# Mutations in a nanobody directed at ribosomal protein uS8

The target was small ribosomal subunit protein uS8.

Target sequence: MNSTGIMVRMNVLADALKSINNAEKRGKRQVLIRPCSKVIVRFLTVMMKHGYIGEFEIIDDHRAGKIVVNLTGRLNKCGVISPRFDLQLKDLEKWQNNLLPSRQFGFIVLTTSAGIMDHEEARRKHTGGKILGFFF

Starting nanobody, numbered sequentially along the chain: QVQLQESGGGLVQAGGSLRLSCAASGRTDGIYFMAWFRQTPGKEREFVAAIFWRTGSTLYADSVKGRLTISRGNAKNTVSLQMNVLKPDDTAVYYCAALVLDDDGLYLYWGQGTQVTVSS

A model of the two together, with the target as the first chain:
Amino acid sequence: MNSTGIMVRMNVLADALKSINNAEKRGKRQVLIRPCSKVIVRFLTVMMKHGYIGEFEIIDDHRAGKIVVNLTGRLNKCGVISPRFDLQLKDLEKWQNNLLPSRQFGFIVLTTSAGIMDHEEARRKHTGGKILGFFF
Amino acid sequence: QVQLQESGGGLVQAGGSLRLSCAASGRTDGIYFMAWFRQTPGKEREFVAAIFWRTGSTLYADSVKGRLTISRGNAKNTVSLQMNVLKPDDTAVYYCAALVLDDDGLYLYWGQGTQVTVSS
């Protein structure tokens, strides 16, 4: 509890990405994520698309669900930026240069009106959005 | 794990200037950027300015470009927001934020806020 009266809000995406980071650092081949949420699934889908994680399976446990993620050892770090804030397309390159190790490695994940996508897709679709996180 | 303390808020006449300061303490070795946000009653916090720690690069909201300047302060882990040609629309609570990388991701830590009031 904090003495300032400020309520700390749970961030299930941050918890999921923390579990993945820790599992990768320890060399595990799999990690279990709970709960399952649409935001988590979409974030993982972007990571899988670029080969940073393996395939994942969503398990219905008649509660909030689980996700089993296969790990490839390719992921160095993933993280969430919380709370989200607006990122205009014109500023994307500056964020890229300052958040990622290089232009050739890593991805910024955005939530946009057209869905959750990486910065390359956002640039192709000429859309800005709120920065959600990153991986590299 | 990171604590932020703002200072420098107050009452100023339109067209005047004010300098806000924010100091970060605690586990500060993973700071990616420090930033200022502002909030008026009934609205969400809006981004004002950021300075990236590694490069010194800055980024500004369009509404404040040319009038507000973020810079690193003289003291360790400190940022300033120089606010010039202030308008009544700049009246808000100004929050310092720091994006800090730890083992489980990047998180924004927040200060308590400092009131800036611009009178006509």
């Amino acid at each position: 509890m904090n003495s300032t009266g400020i309520m700390v809000r749970m961030n299930v995406l941050a918890d999921a990405l923390k579990s993945i980071n820790n599992a990768e650092k320890r060399g595990k081949r799999q990690v279990l994520i709970r709960p399952c949420s649409k935001v988590i699934v979409r974030f993982l889908t972007v990571m899988m698309k670029h080969g940073y994680i393996g395939e994942f399976e969503i398990i219905d446990d008649h509660r909030a669900g689980k996700i089993v993620v296969n790990l490839t050892g390719r992921l160095n770090k993933c993280g969430v930026i919380s709370p989200r804030f607006d990122l205009q397309l014109k500023d994307l390159e500056k964020w890229q240069n300052n958040l990622l190790p290089s232009r050739q490695f890593g991805f910024i994940v955005l939530t946009t009106s057209a869905g959750i996508m990486d910065h390359e897709e956002a640039r192709r679709k000429h859309t800005g959005g709120k920065i959600l996180g990153f991986f590299f | 794990q990171v604590q932020l303390q703002e200072s420098g808020g107050g009452l100023v006449q339109a067209g005047g200037s004010l300098r806000l300061s924010c100091a970060a303490s605690g586990r500060t070795d993973g700071i990616y950027f420090m930033a200022w946000f502002r909030q008026t009653p009934g609205k969400e916090r809006e981004f004002v300015a950021a300075i990236f720690w590694r490069t010194g690069s800055t980024l500004y909201a369009d509404s404040v470009k040319g009038r507000l300047t973020i810079s690193r302060g003289n003291a360790k882990n400190t940022v300033s927001l120089q606010m010039n040609v202030l308008k009544p629309d700049d009246t808000a609570v100004y929050y310092c934020a720091a994006l800090v990388l730890d083992d489980d991701g990047l998180y924004l830590y927040w200060g308590q806020g400092t009131q800036v009031t611009v009178s006509s």

All structures and binding outcomes described here were predicted by computation, and none was measured in an experiment.

## Threonine in place of Ser57

The starting nanobody served as the template, the design against which mutants were compared. Threonine replaced its Ser57, a CDR2 residue that grazed the target's Lys94 and Asn98. The prediction was essentially unchanged, and the template was kept. Thr57 rested against Asn98, but its added methyl group apparently contributed little.

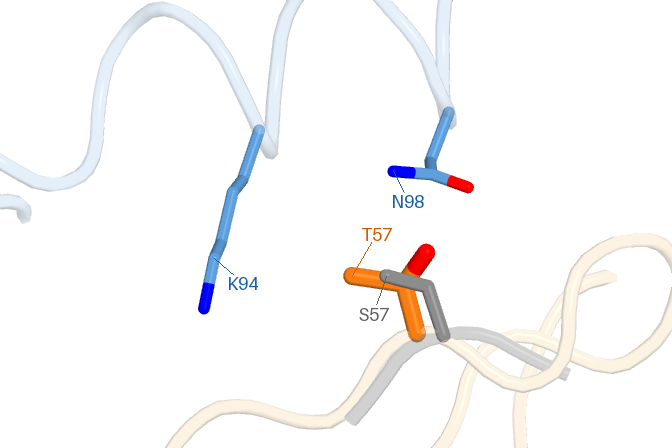
Ser57 (gray) and its threonine replacement (orange) are shown with target Lys94 and Asn98 (blue). Here and below, any dashes link polar atoms that lie close in one sampled model; the description keeps to bonds found in a majority of the models.

## Isoleucine in place of Phe52

Phe52 of CDR2, whose ring lay against the target's Trp95 and Asn98, was changed to isoleucine. The mutation was computed to be strongly unfavorable. The mutant could not be placed reliably on the target, which suggested that a branched hydrocarbon was a poor substitute for a flat ring.

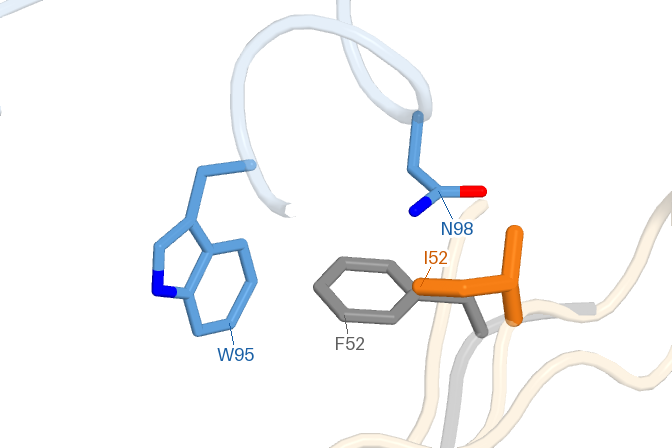
Isoleucine in place of Phe52 is shown with target Trp95 and Asn98.

## Asparagine in place of Asp104

In CDR3, Asp104 leaned on the target's Lys18 and formed a salt bridge with it. Asparagine, similar in shape but uncharged, came out about level in the prediction and was not adopted. Asn104 only brushed target Asn22, and binder Leu108 lost its packing against target Ser82. The salt bridge thus appeared dispensable.

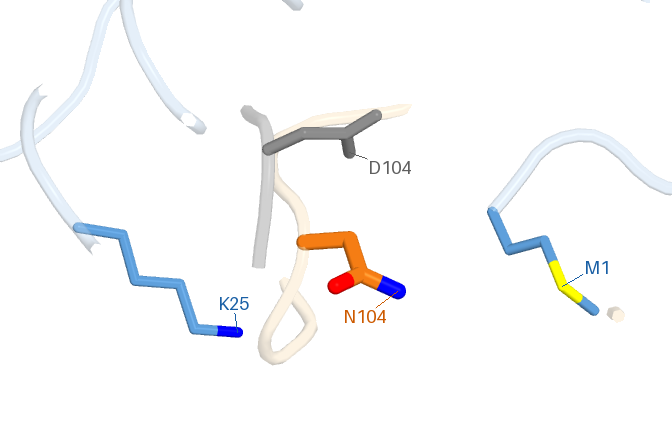
Asparagine in place of Asp104 is shown with target Met1 and Lys25, the template overlaid on the mutant's pose.

## Tyrosine in place of Leu108

Tyrosine was substituted for Leu108, a CDR3 residue that sat against the target's Ser82. This mutant came out behind in the prediction. No dependable pose emerged, so the cause was uncertain, although the larger side chain may have lacked room.

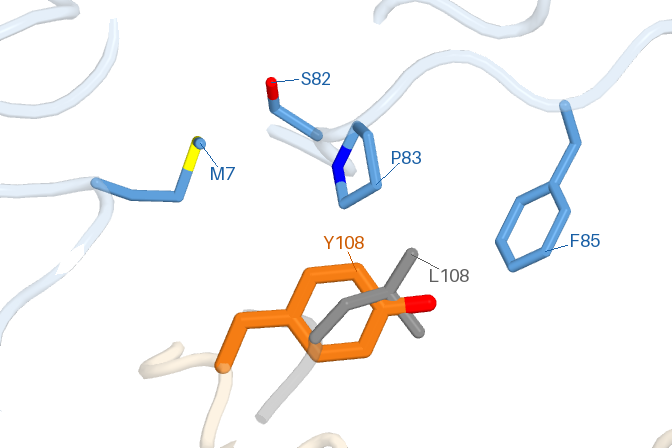
Tyrosine in place of Leu108 is shown with target Met7, Ser82, Pro83 and Phe85.

## Valine in place of Phe52

Valine replaced the binder's Phe52, removing the ring that met target Trp95 and Asn98. The prediction put the mutant far behind the template. As with isoleucine, no trustworthy arrangement was found, and the still smaller valine probably could not cover the surface that phenylalanine had occupied.

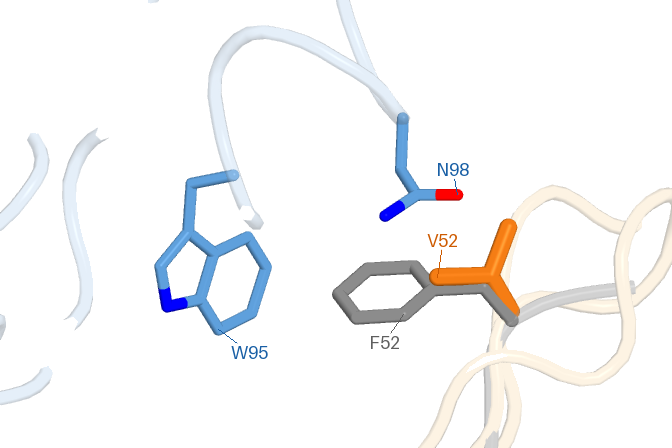
Valine in place of Phe52 is overlaid on the template's pose, with target Trp95 and Asn98.

## Arginine in place of Leu108

The binder's Leu108, in contact with target Ser82, was exchanged for the long, positively charged arginine. This was computed to be highly unfavorable. The pose was too uncertain to supply contacts, but extra length, the cost of moving a charge out of water, or both could have been responsible.

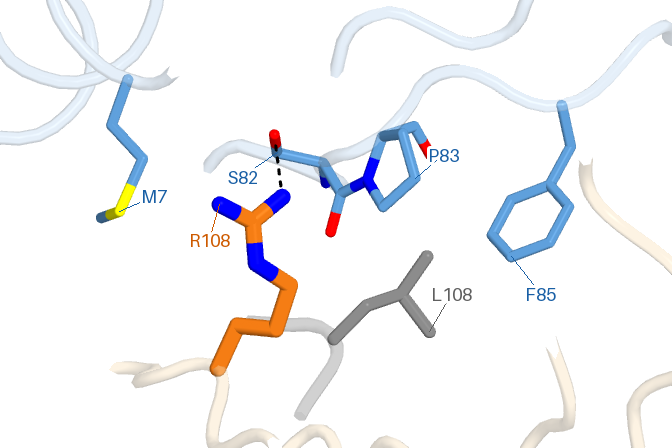
Arginine in place of Leu108 is shown with target Met7, Ser82, Pro83 and Phe85.

## Threonine in place of Asp103

Asp103 of CDR3, which made only glancing contact with the target's Lys25 and Lys77, became threonine. The computed effect was neutral, and the template stood. Thr103 had no persistent partner on the target. The aspartate had presumably been too loosely engaged with the lysines for its charge to matter much.

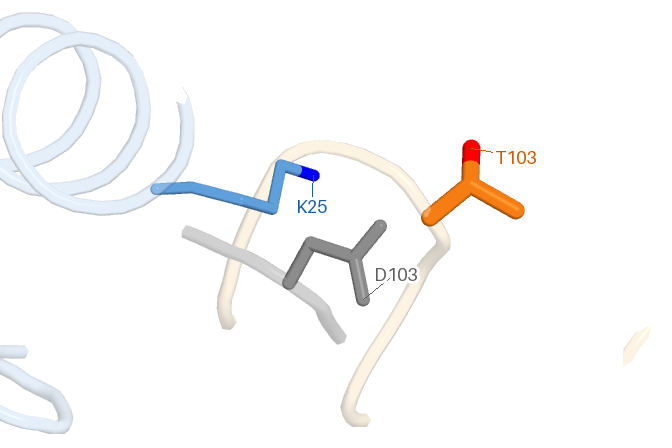
Threonine in place of Asp103 is shown with target Lys25, the template overlaid on the mutant's pose.

## Asparagine in place of Phe33

Asparagine replaced Phe33 of CDR1, which nestled against the target's aromatic Phe85 and Trp95. In the prediction, the mutant fell behind. It had no well-defined binding mode, and a small polar amide was probably ill suited to these hydrophobic neighbors.

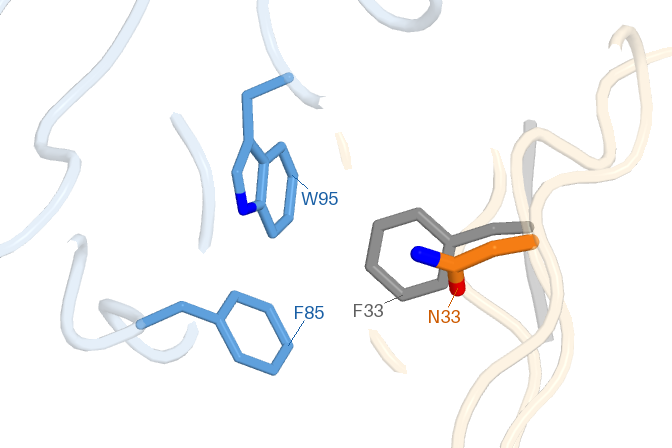
Asparagine in place of Phe33 is shown with target Phe85 and Trp95.

## Glutamate in place of Asp104

The binder's Asp104, the salt-bridge partner of target Lys18, was lengthened by one methylene group to glutamate. The prediction hardly moved, so aspartate was retained. Glu104 preserved both the packing and the salt bridge, perhaps because the flexible lysine could accommodate either length.

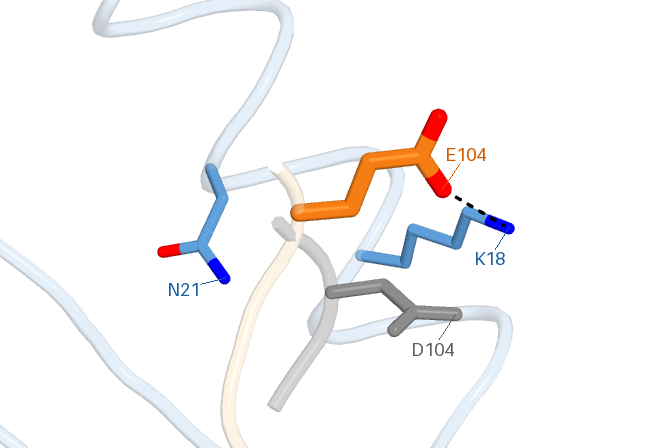
Glutamate in place of Asp104 is shown with target Lys18 and Asn21.

## Aspartate in place of Leu101

Aspartate was introduced in CDR3 at Leu101, which lay against the target's Lys77. The mutant came out far ahead in the prediction and became the template.

Asp101 formed a salt bridge with Lys77. Leucine can touch a lysine's hydrocarbon stem but cannot complement its charge, so the ion pair was a likely source of the gain. Changes elsewhere may also have contributed: binder Phe47, Leu99 and Leu106 gained packing against target Phe85, Phe134 and Phe136, respectively, while binder Leu108 loosened its contact with target Ser82.

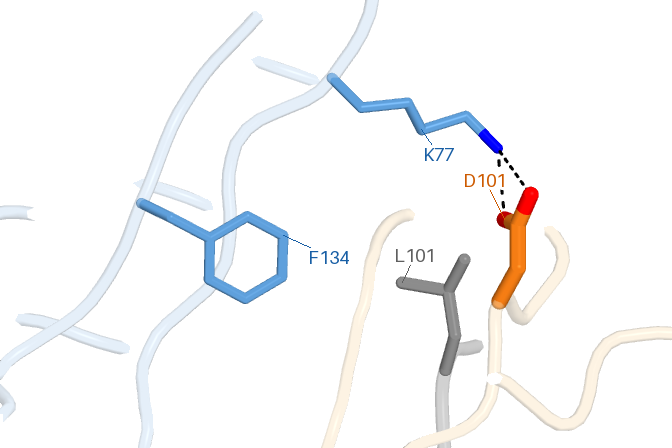
Aspartate in place of Leu101 is shown with target Lys77 and Phe134.

## Asparagine in place of Asp104, alongside Asp101

In the new template, Asp104 still paired with target Lys18, and it was again changed to asparagine. The two designs were computed to be roughly equal, and the mutation was set aside. Asn104 lay against the target's Lys18 and Asn22 and made a backbone hydrogen bond to its Asn21. Here too, a negative charge seemed unnecessary.

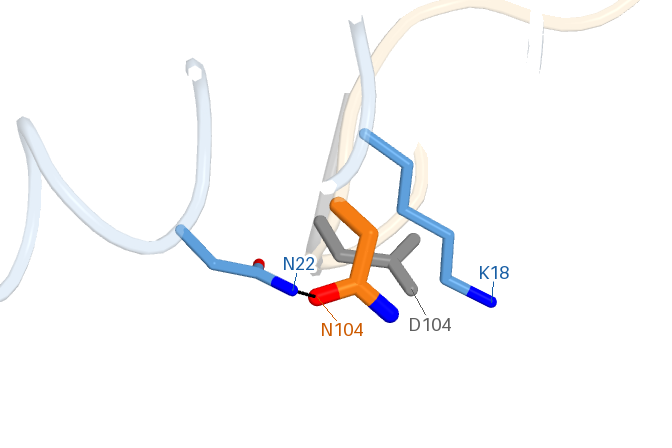
Asparagine in place of Asp104 is shown with target Lys18 and Asn22.

## Methionine in place of Phe52

Methionine, hydrophobic and flexible, took the place of binder Phe52 beside target Trp95 and Asn98. The exchange was computed to be markedly unfavorable. Met52 kept the contact with Asn98 but not with Trp95. Binder Thr55 also lost its hydrogen bond to Asn98, and binder Leu106 its packing against target Phe136. The rigid ring may therefore have both engaged the tryptophan and steadied other contacts.

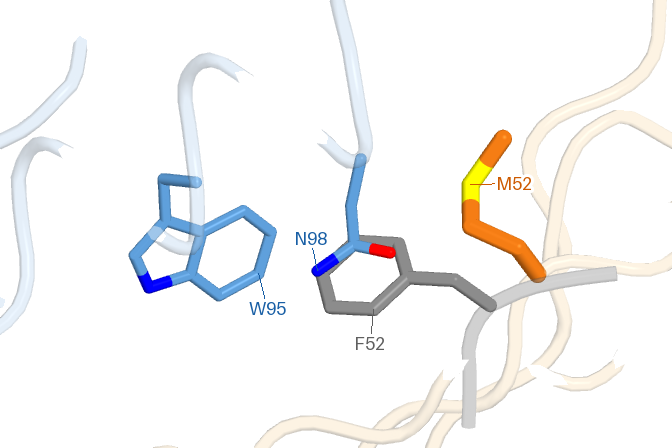
Methionine in place of Phe52 is shown with target Trp95 and Asn98.

## Glutamine in place of Phe52

The same phenylalanine, resting on target Trp95 and Asn98, was replaced with polar glutamine. This mutant came out far behind in the prediction. Its position on the target was unresolved, but the result fitted the view that the site called for an aromatic face, which an amide could not provide.

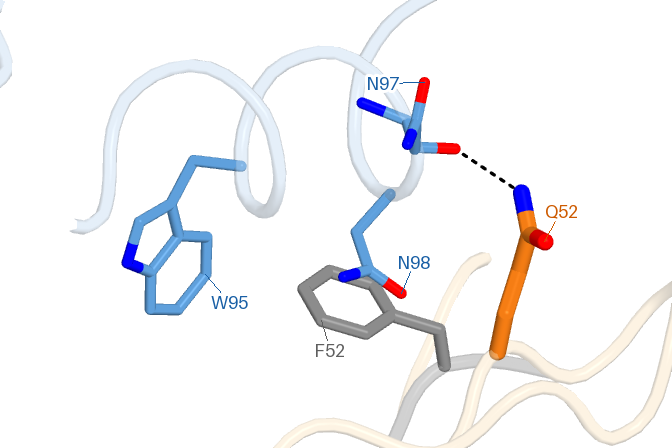
Glutamine in place of Phe52 is shown with target Trp95, Asn97 and Asn98.

## Tyrosine in place of Asp104

Tyrosine put a bulky, neutral ring where binder Asp104 had formed its salt bridge with target Lys18. The prediction showed no appreciable difference, and the template was unchanged. Like asparagine in this template, Tyr104 contacted target Lys18 and Asn22, with a backbone hydrogen bond to target Asn21. Such a bond needs no particular side chain, which may partly explain the position's tolerance.

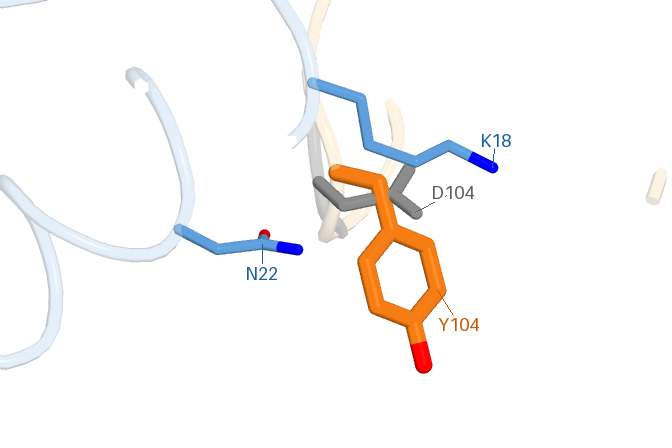
Tyrosine in place of Asp104 is shown with target Lys18 and Asn22.

## Tryptophan in place of Tyr32

Tyr32 of CDR1, which sat against the target's Phe136, was enlarged to tryptophan. The mutation was computed to be favorable and joined Asp101 in the template.

Trp32 retained the contact with Phe136 and also reached the target's Leu99, so the broader indole ring probably helped by spanning both hydrophobic residues. In addition, a hydrogen bond appeared between the backbones of binder Leu106 and target Val80.

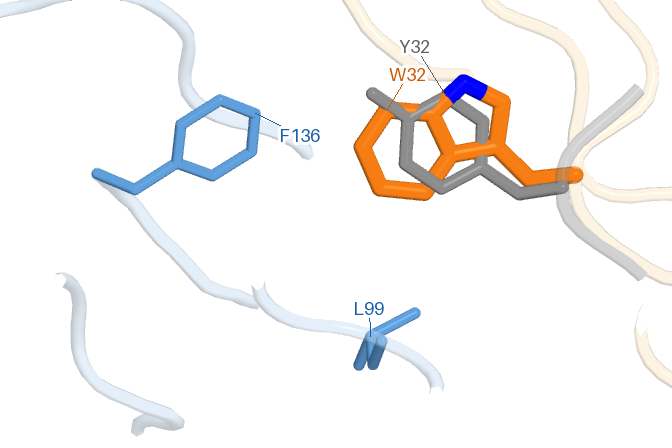
Tryptophan in place of Tyr32 is shown with target Leu99 and Phe136.

## Phenylalanine in place of Leu108

Phenylalanine replaced binder Leu108, which in this template only skimmed the target's Val80, Ile81 and Ser82. The prediction left the mutant far behind.

Phe108 pressed against target Ile81 and Phe85, but binder Leu106 lost its backbone hydrogen bonds with target Cys78 and Val80, and binder Tyr107 lost its packing against target Lys18. The larger side chain probably pushed this stretch of CDR3 out of position, an explanation also consistent with the tyrosine and arginine mutants.

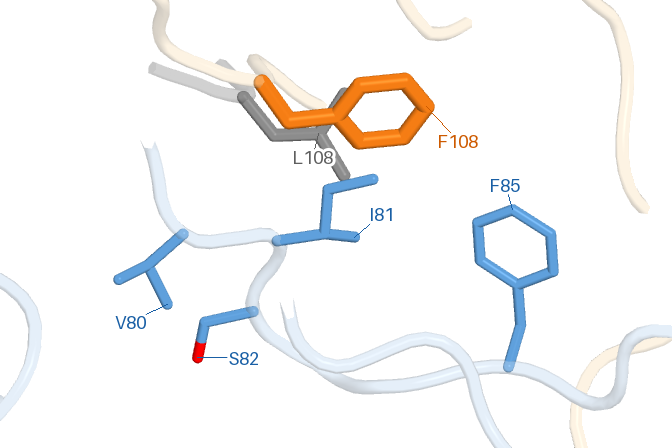
Phenylalanine in place of Leu108 is shown with target Val80, Ile81, Ser82 and Phe85.

## Glycine in place of Leu59

Leu59 of CDR2, which lay against the target's Lys94 and Trp95, was reduced to glycine. Removing the side chain was computed to be strongly unfavorable.

Gly59 made no lasting contact, and the nanobody shifted. Binder Trp32 and Phe52 picked up contacts with target Phe134 and Leu99, respectively. However, binder Asp101 lost its packing against target Lys77, and the backbone hydrogen bonds from binder Asp104 to target Asn21 and from binder Leu106 to target Cys78 disappeared. Leucine may have helped orient the whole nanobody, although glycine's flexibility could also have played a part.

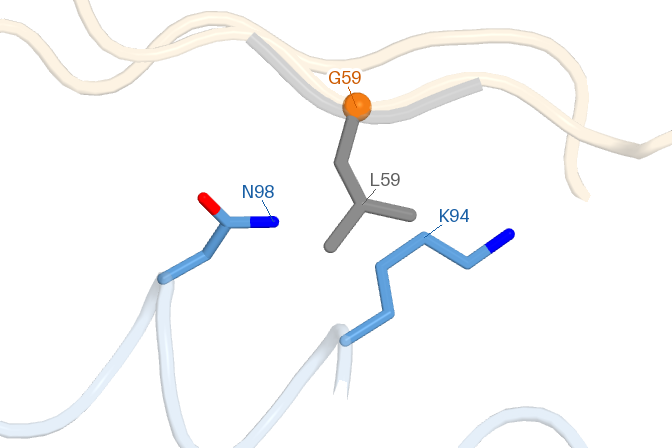
Glycine in place of Leu59 is shown with target Lys94 and Asn98, the template overlaid on the mutant's pose.

## The design with Asp101 and Trp32

The best design carried aspartate in place of Leu101 and tryptophan in place of Tyr32. It came out far ahead of the starting nanobody in the prediction, and its interface was modelled with moderate confidence.

Final sequence: QVQLQESGGGLVQAGGSLRLSCAASGRTDGIWFMAWFRQTPGKEREFVAAIFWRTGSTLYADSVKGRLTISRGNAKNTVSLQMNVLKPDDTAVYYCAALVDDDDGLYLYWGQGTQVTVSS

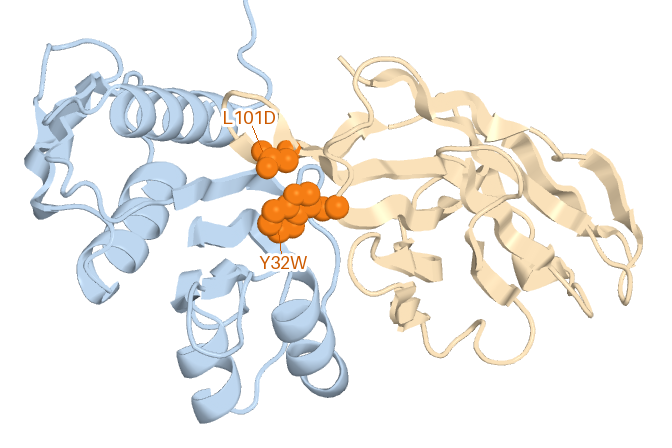
The final complex is shown with the target in pale blue, the binder in pale orange and the mutated side chains as orange spheres.

## What the predictions favored against uS8

The predictions favored aromatic and hydrophobic cover around the target's Trp95, supplied by binder Phe33, Phe52 and Leu59. They also favored an acidic residue at binder position 101, opposite target Lys77, and a broad aromatic ring at position 32, reaching target Leu99 and Phe136. Binder Leu106 paired its backbone with target Cys78 and Val80, although it was never itself mutated.

Not every charge mattered equally. Binder position 104 accepted acidic, amide and aromatic side chains, and positions 57 and 103 tolerated threonine without benefit. The changes to avoid were nonaromatic residues at binder position 52, a small polar residue at 33, loss of the side chain at 59, and side chains larger than leucine at 108, where light contact did not appear to mean spare room.